# Side-chain substitutions in a minibinder against a DUF2493 domain-containing protein

The target was a DUF2493 domain-containing protein.

Target sequence: MKYLAVVGSRGYIDSDFIFLVLDALFTEYMYEGIVSGGCKNSPDEIAAIYANLNNIPLLEIKPNWKQYGKSAGFKRNVEIWDNAHSGVAFWDGVSKGTKHSFYIAKSQNKDIIIFKGKELYE

Starting binder sequence: MVTQEEIEKAIDKMEEIQDNAEEELENGEDAKANIALFFKYLSKAMNLLDQYKAENTDHSPARMYFGQVKALSLRIRDILIAYKRQ

In silico complex, binder last:
């Protein structure tokens, strides 16, 4: 049993939309909890609020800059998807980090729903 | 200007899409397209609600419609559970 991954762009903070999407996607019958990158001012933080309000286990995987330096962000994104079979991305349309994360999910043949702004992407 | 009728039509479409997806699952058919379409109309409904609130000082209709959208988001969860089991 794995986590539901939540990834997204810094500055994407539409909590109403994120909550509605999490209402649609999360159930304890399919997931152990929510996994995210633990970033502030992003969907990661809103997912943390959602998890706390609903008593959902939260796994936050932050970059280990000390150990991996410049590659820490990439390795963290891989680790998020190692813990998830499916997820959702909230993308501002420009963030390379968010794009890199959902391409990791696609390369691992995982189910992912991607929103560019509020529009379904792909 | 966004009208309440436009919001209601988007919400009605979300419900119709869910009904169609449930029927597909009952019949052993592939609900993938209707599930994707639901999320497109969820996006449309929320964009219409945001615009309505920007254009109107009385937000009580938007709060009512948001409640309906939330109920449909919770209903699609059960549909997704059934789809993943297929």
């Amino acid at each position: 049993m794995k986590y539901l991954a939540v990834v997204g762009s810094r500055g994407y903070i539409d909590s109403d939309f994120i909550f509605l999407v999490l209402d649609a996607l999360f159930t304890e019958y399919m997931y152990e909890g929510i996994v995210s990158g633990g970033c502030k001012n992003s969907p990661d933080e809103i997912a943390a609020i959602y998890a706390n309000l609903n008593n959902i286990p939260l796994l936050e995987i932050k970059p280990n800059w000390k150990q991996y330096g410049k590659s820490a962000g990439f390795k963290r994104n891989v680790e998020i998807w190692d813990n998830a079979h499916s997820g959702v991305a909230f993308w501002d349309g420009v963030s390379k980090g968010t794009k890199h994360s959902f391409y990791i999910a696609k390369s691992q043949n995982k189910d992912i729903i991607i929103f560019k702004g509020k529009e379904l992407y792909e | 200007m966004v009208t309440q009728e436009e919001i209601e039509k988007a919400i009605d479409k979300m419900e119709e899409i869910q009904d169609n997806a449930e029927e597909e699952l009952e019949n052993g058919e592939d609900a993938k397209a209707n599930i994707a379409l639901f999320f497109k109309y969820l996006s449309k409904a929320m964009n219409l609600l945001d615009q309505y609130k920007a254009e109107n000082t009385d937000h009580s209709p938007a709060r009512m419609y948001f409640g309906q959208v939330k109920a449909l988001s919770l209903r699609i969860r059960d549909i997704l559970i059934a789809y993943k089991r297929q």

All structures and binding outcomes described here were computed, and none was tested by experiment.

## Phenylalanine 39 to valine and serine 73 to leucine

In the starting binder, the first parent, Phe39 on helix 2 lay against the target's Ala24, Leu25, Ile113 and Phe115, while Ser73 on helix 3 touched target Leu20. The variant was predicted to bind far worse and could not be placed reliably on the target. Valine probably left a hydrophobic patch underfilled, and leucine may have crowded Leu20, but their effects were not separated.

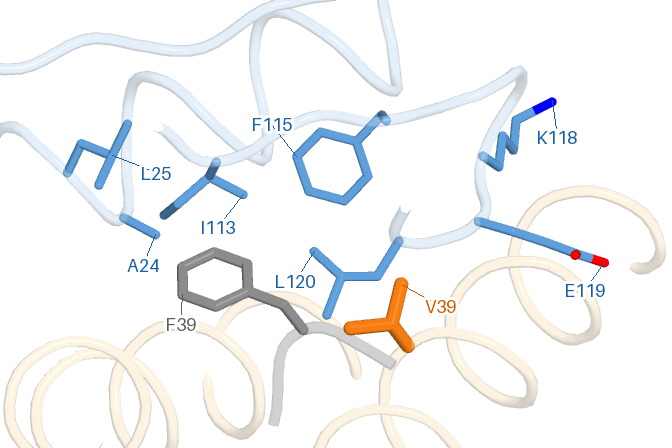
Phenylalanine 39 to valine, with the old side chain gray, the new one orange, and target residues including Leu25, Ile113 and Phe115 blue. Here and below, any dashes link polar atoms that lie close in one sampled model; the description keeps to bonds found in a majority of the models.

## Isoleucine 76 to glutamine and lysine 84 to alanine

On helix 3, Ile76 rested against target Ala24, and Lys84 touched target Met30 and formed a salt bridge with target Asp111. Predicted binding was far better, and this variant became the parent.

Gln76 and Ala84 kept the Ala24 and Met30 contacts, although the salt bridge disappeared. The binder's Ser73 gained a hydrogen bond to the target backbone at Leu20, and its Arg77 and Leu80 reached target Phe26 and Leu25, respectively. Helix 2 lost some packing against target Lys118. Helix 3 may have settled more closely, through either substitution or both.

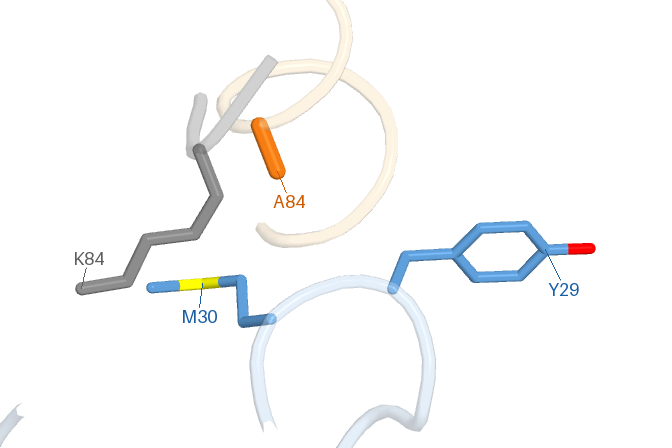
Lysine 84 to alanine near target Tyr29 and Met30, with the old binder superimposed on the new pose.

## Aspartate 50 to tryptophan and leucine 80 to tyrosine

Asp50 on helix 2 paired with target Lys118, close to the like charge of target Asp14. Leu80 on helix 3 contacted target Leu25 and Met30. With both replaced, the binder was expected to bind far worse, and no dependable complex emerged. Any relief from charge repulsion was apparently outweighed by the loss of the salt bridge, the bulk of the rings, or both.

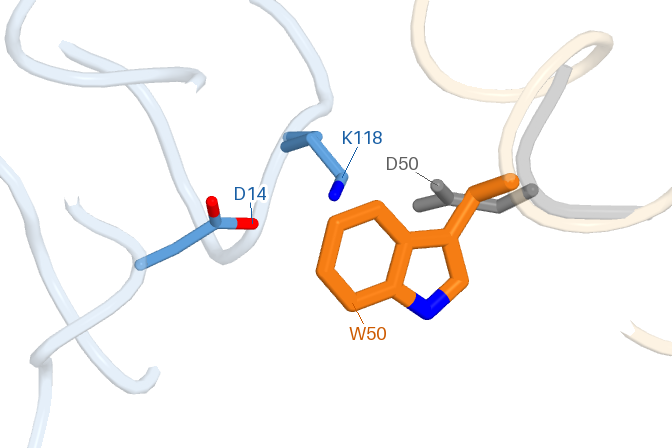
Aspartate 50 to tryptophan near target Asp14 and Lys118, with the variant superimposed on the parent's pose.

## Phenylalanine 39 to glutamine and glutamine 76 to leucine

The binder's Phe39 covered the target patch around Leu25 and Ile113, and its Gln76 touched target Ala24. This pair was predicted to bind far worse, with no well-defined position on the target. Since the similar isoleucine had been accommodated at 76, the likelier cause was a polar amide replacing the ring on a nonpolar surface.

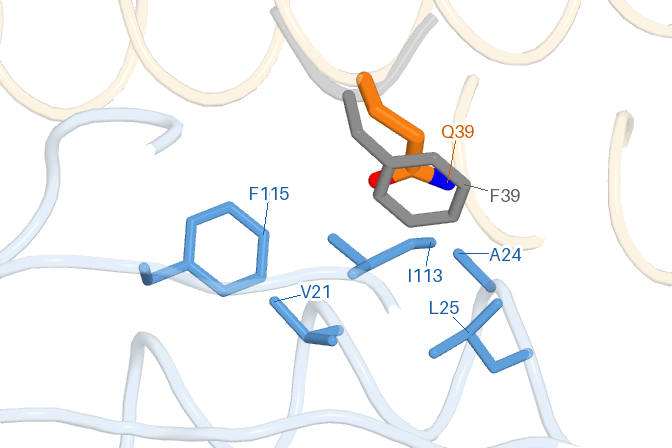
Phenylalanine 39 to glutamine, overlaid on the parent's pose, among target Val21, Ala24, Leu25, Ile113 and Phe115.

## Leucine 74 to phenylalanine and glutamine 76 to arginine

Leu74 and Gln76 of helix 3 lay against target Asp23 and Ala24, respectively. Predicted binding was essentially unchanged, and the parent was retained.

Both new residues kept those contacts, and Arg76 added a hydrogen bond to the Ala24 backbone. Among other shifts, binder Phe39 reached target Leu120, and binder Arg77 exchanged target Phe26 for Asp23. The added contacts brought no clear benefit, perhaps because an interface hydrogen bond largely replaces one made with water.

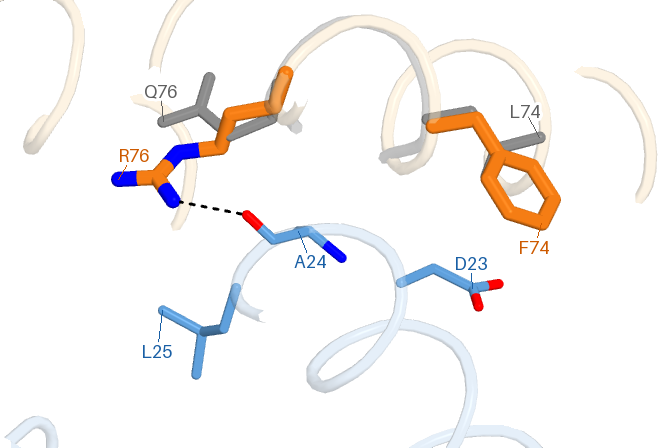
Glutamine 76 to arginine and leucine 74 to phenylalanine beside target Asp23, Ala24 and Leu25.

## Leucine 42 to arginine and lysine 70 to arginine

Leu42 on helix 2 grazed target Phe17, Leu20 and Val21. Lys70 on helix 3 lay along Leu20 and made a salt bridge with target Asp23. The prediction was for far worse binding, and the arrangement of the complex was uncertain. Arginine preserved the charge at 70, so suspicion fell mainly on 42, where it would have brought a large charged group among hydrophobic side chains.

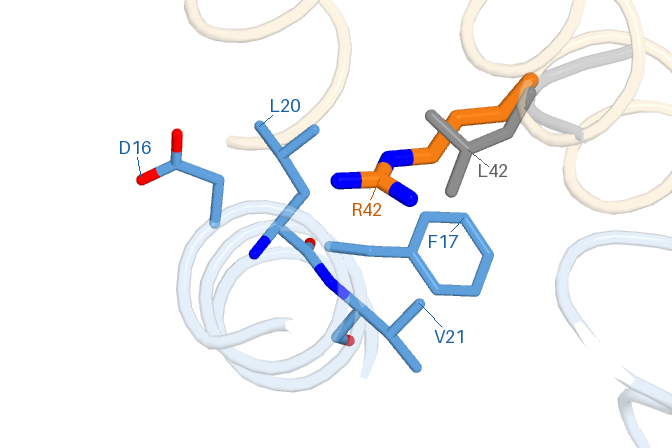
Leucine 42 to arginine, overlaid on the parent's pose, near target Asp16, Phe17, Leu20 and Val21.

## Lysine 40 to methionine and leucine 74 to threonine

Lys40 on helix 2 made glancing contact with target Leu120, and binder Leu74 touched target Asp23. The variant was predicted to bind worse than the parent. Met40 still only brushed Leu120, and Thr74 held no persistent contact. The shorter threonine may have given up packing that methionine did not replace, though neither was tested alone.

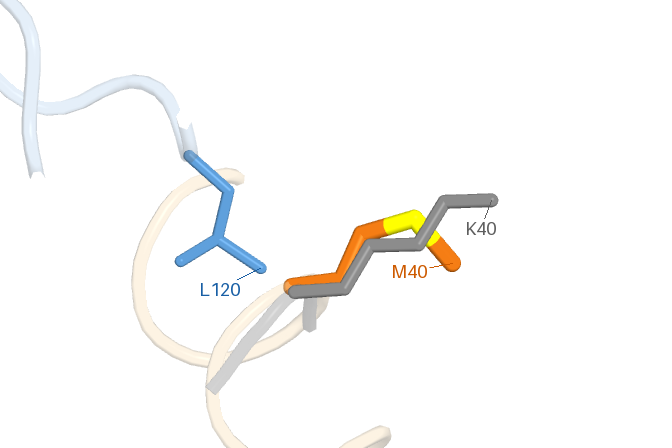
Lysine 40 to methionine beside target Leu120.

## Lysine 32 to tyrosine and glutamine 76 to tyrosine

Lys32 on helix 2 formed a salt bridge with target Asp111, while binder Gln76 met target Ala24. Modelled binding was worse with the two tyrosines. Tyr76 stayed against Ala24, but Tyr32 found no lasting partner. Loss of the charge pair was a plausible cause, especially as the parent already lacked the bridge from its position 84 to the same aspartate.

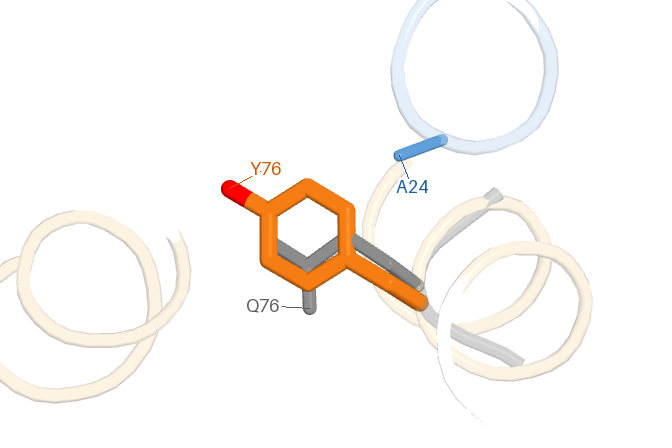
Glutamine 76 to tyrosine beside target Ala24.

## Glutamine 76 to valine and arginine 85 to methionine

Binder Gln76 contacted target Ala24, and Arg85, at the end of helix 3, lightly touched target Tyr29. Together these substitutions were predicted to make binding far worse.

Val76 kept its contact, whereas Met85 had no stable one. Binder Met46 regained target Lys118, but binder Ser73 lost its hydrogen bond and binder Arg77 left target Phe26. Valine, which is β-branched and less suited to helices, may have disturbed the seating of helix 3. The same contacts had been absent with β-branched isoleucine at 76.

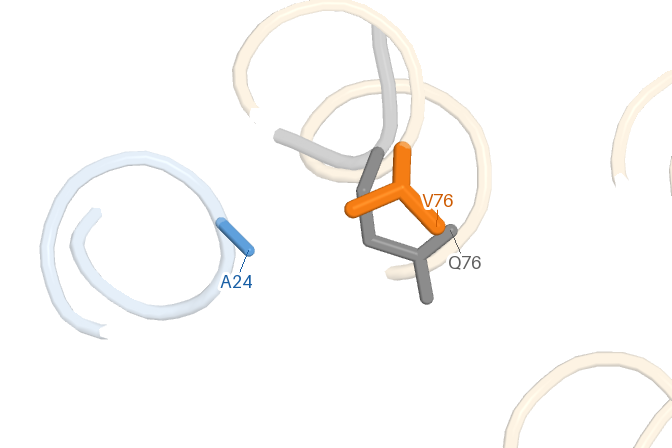
Glutamine 76 to valine beside target Ala24.

## Valine 69 to isoleucine and serine 73 to alanine

Val69 and Ser73, a turn apart on helix 3, both touched target Leu20, and the serine also hydrogen-bonded to its backbone. The variant was predicted to bind better and replaced the parent.

Ile69 and Ala73 both remained against Leu20, without the hydrogen bond. Binder Leu42 joined them, and binder Asp50 gained packing against target Lys118, while binder Phe39 lost target Phe115. A more nonpolar surround for Leu20, together with alanine's preference for helices, may have been worth more than the hydroxyl.

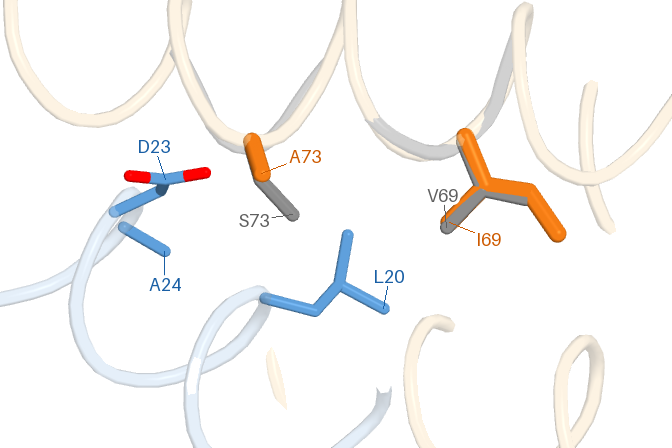
Serine 73 to alanine and valine 69 to isoleucine near target Leu20, Asp23 and Ala24.

## Serine 43 to glycine and isoleucine 81 to glycine

Ser43 on helix 2 hydrogen-bonded to the backbone of target Lys118, and Ile81 on helix 3 contacted target Thr27 and Tyr29. Computed binding was better, and both glycines were carried forward in a new parent.

The glycines only skimmed the target. Binder Phe39 recovered target Phe115, binder Leu42 shifted from target Leu20 to Val21, and binder Ala73 reached target Ala24. Binder Asn47 lost a hydrogen bond to target Glu119, and Asp50 lost its added packing. Removing side chains may have let the helices settle, but the contacts did not clearly explain the gain.

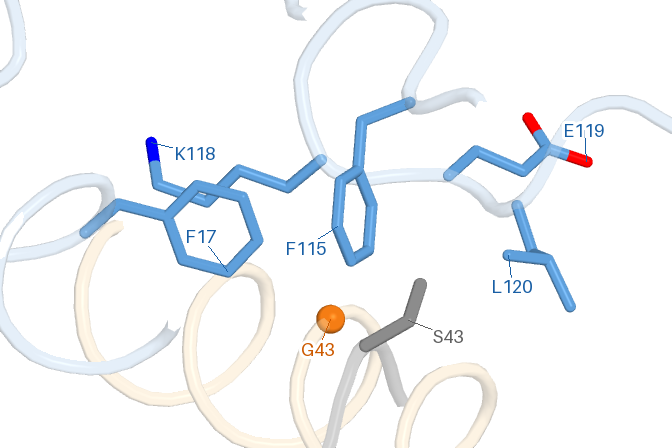
Serine 43 to glycine near target Phe17, Phe115, Lys118, Glu119 and Leu120.

## Leucine 42 to alanine and aspartate 50 to asparagine

In this parent, Leu42 lay against target Val21, and Asp50 paired with target Lys118 near target Asp14. Far worse binding was predicted for the variant.

Ala42 and Asn50 made only marginal contact, with target Leu20 and Asp16 respectively, and the Lys118 bridge was gone. Although binder Phe39 reached Val21, the binder's Phe66 and Lys70 left Leu20, and Lys70 lost its bridge to target Asp23. Weakening helix 2 thus appeared to loosen helix 3 as well.

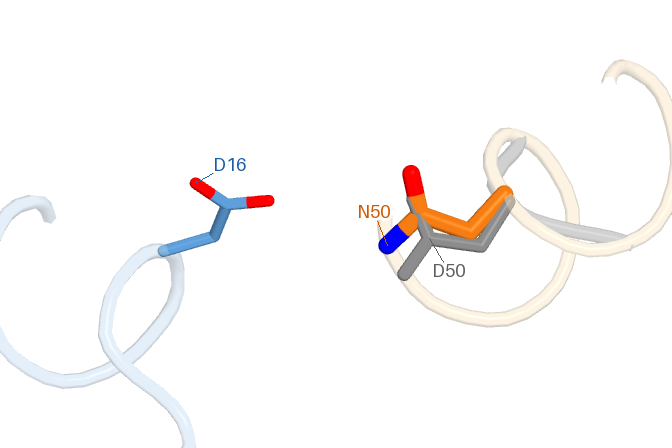
Aspartate 50 to asparagine near target Asp16, with the old binder superimposed on the new pose.

## Phenylalanine 39 to tyrosine and glycine 43 to aspartate

Binder Phe39 sat on target Ala24, Leu25, Ile113 and Phe115, and binder Gly43 lay just within reach of target Phe17 and Lys118. The variant was expected to bind far worse, and it adopted no convincing bound orientation. Tyrosine may have buried a hydroxyl without a partner, or aspartate may have been too large or too charged to sit near the target backbone.

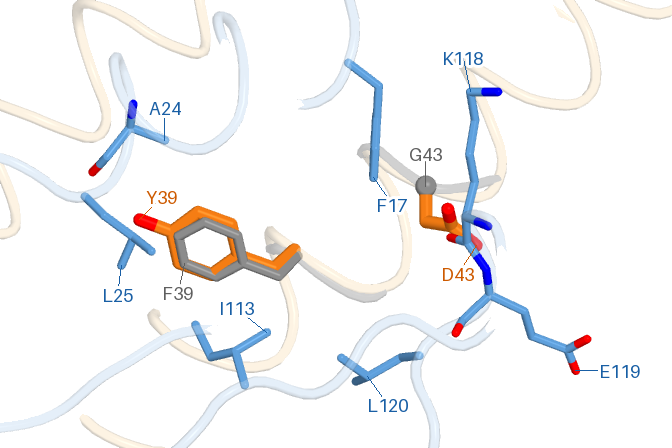
Phenylalanine 39 to tyrosine and glycine 43 to aspartate, overlaid on the parent's pose, near target residues including Phe17, Leu25, Ile113 and Lys118.

## Lysine 70 to methionine and glutamine 76 to phenylalanine

The binder's Lys70 touched target Leu20 and paired with target Asp23, and its Gln76 contacted target Ala24. Binding was again predicted to be far worse, with no trustworthy placement. Methionine could mimic the nonpolar stem of lysine but offered Asp23 no charged partner, and phenylalanine may have fitted poorly at 76. Either could have contributed.

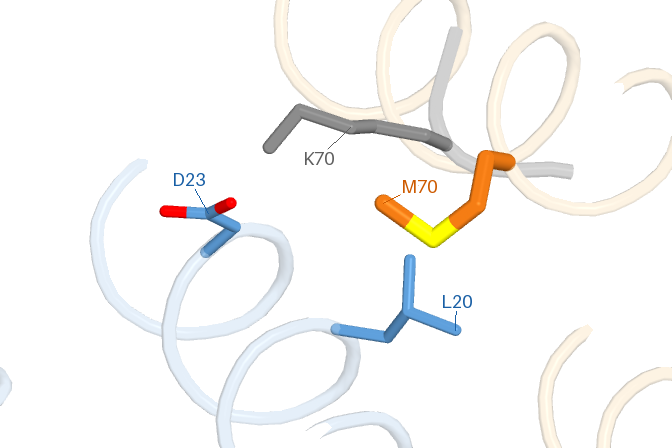
Lysine 70 to methionine beside target Leu20 and Asp23.

## Phenylalanine 39 to leucine and aspartate 50 to arginine

On helix 2, Phe39 occupied the target's hydrophobic patch, and Asp50 lay near target Asp14 and Lys118. This combination was predicted to bind far worse, leaving the contacts unresolved. Leucine may have been too small to replace the ring. Arginine might have complemented Asp14, but would also have turned attraction to Lys118 into repulsion.

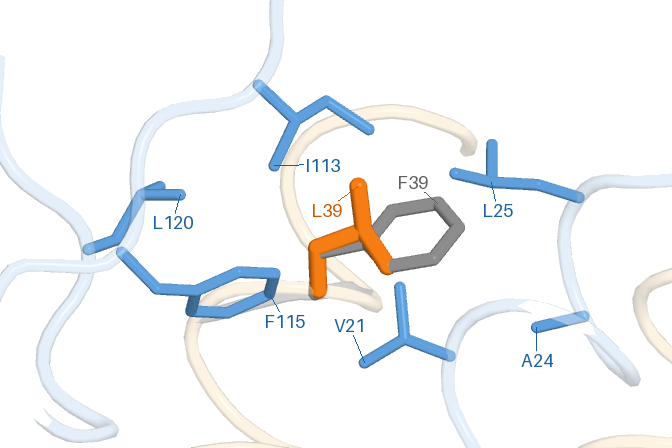
Phenylalanine 39 to leucine, overlaid on the parent's pose, among target residues including Ala24, Leu25, Ile113 and Phe115.

## Lysine 70 to tryptophan and leucine 74 to threonine

Binder Lys70 lay against target Leu20 and bridged to target Asp23, which binder Leu74 also touched. The variant was predicted to bind about as well as the parent, which was kept.

Trp70 covered Leu20 and hydrogen-bonded to Asp23, while binder Arg77 formed a new salt bridge to that aspartate. Thr74 again lacked a consistent contact. Keeping Asp23 supplied with polar partners may explain why this variant fared differently from the one with methionine at 70.

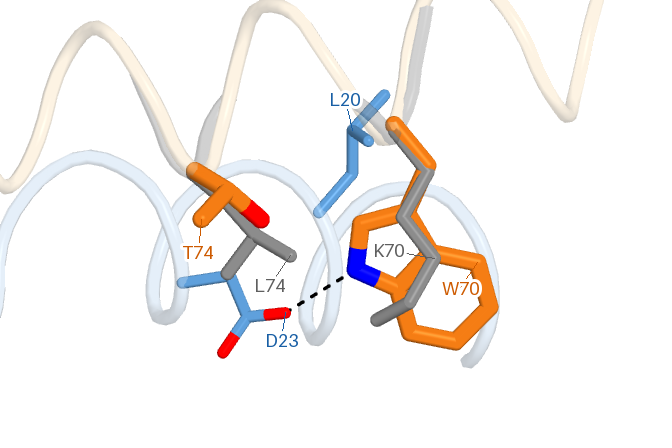
Lysine 70 to tryptophan and leucine 74 to threonine beside target Leu20 and Asp23.

## The best design and the target's preferences

The best design was predicted to bind far better than the start, and its interface was modelled with confidence. It combined isoleucine 76 to glutamine, lysine 84 to alanine, valine 69 to isoleucine, serine 73 to alanine, serine 43 to glycine and isoleucine 81 to glycine.

Final binder sequence: MVTQEEIEKAIDKMEEIQDNAEEELENGEDAKANIALFFKYLGKAMNLLDQYKAENTDHSPARMYFGQIKALALRQRDILGAYARQ

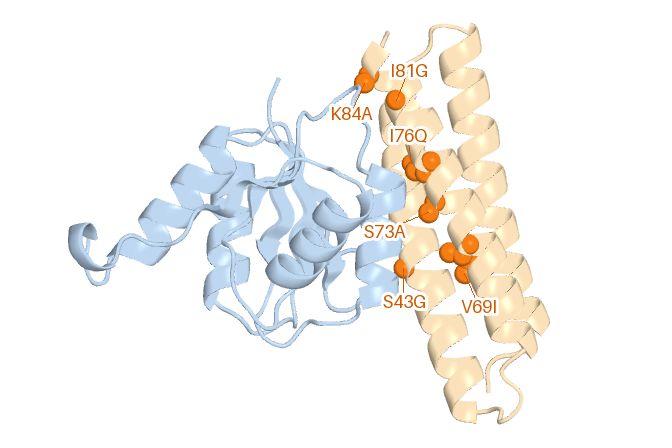
The final complex, with the target pale blue, the binder pale orange and the side chains that differ from the start as orange spheres.

Because substitutions came in pairs, preferences at single positions remained inferences. The predictions favored a hydrophobic center, with binder Phe39 on target Ala24, Leu25, Ile113 and Phe115, binder Leu42 on target Val21, and binder Leu80 on target Leu25 and Met30. The binder's Met46, Phe66, Ile69 and Ala73 surrounded target Leu20.

Around this center, the favored designs paired the binder's Lys32, Asp50 and Lys70 with the target's Asp111, Lys118 and Asp23, respectively, although a hydrogen-bonding tryptophan was tolerated at 70. They had small residues at binder positions 43, 73, 81 and 84, and glutamine at 76, where arginine was also tolerated.

The predictions weighed against replacing Phe39, shrinking or charging Leu42, putting β-branched or aromatic residues at 76, and leaving those three charged target residues without partners.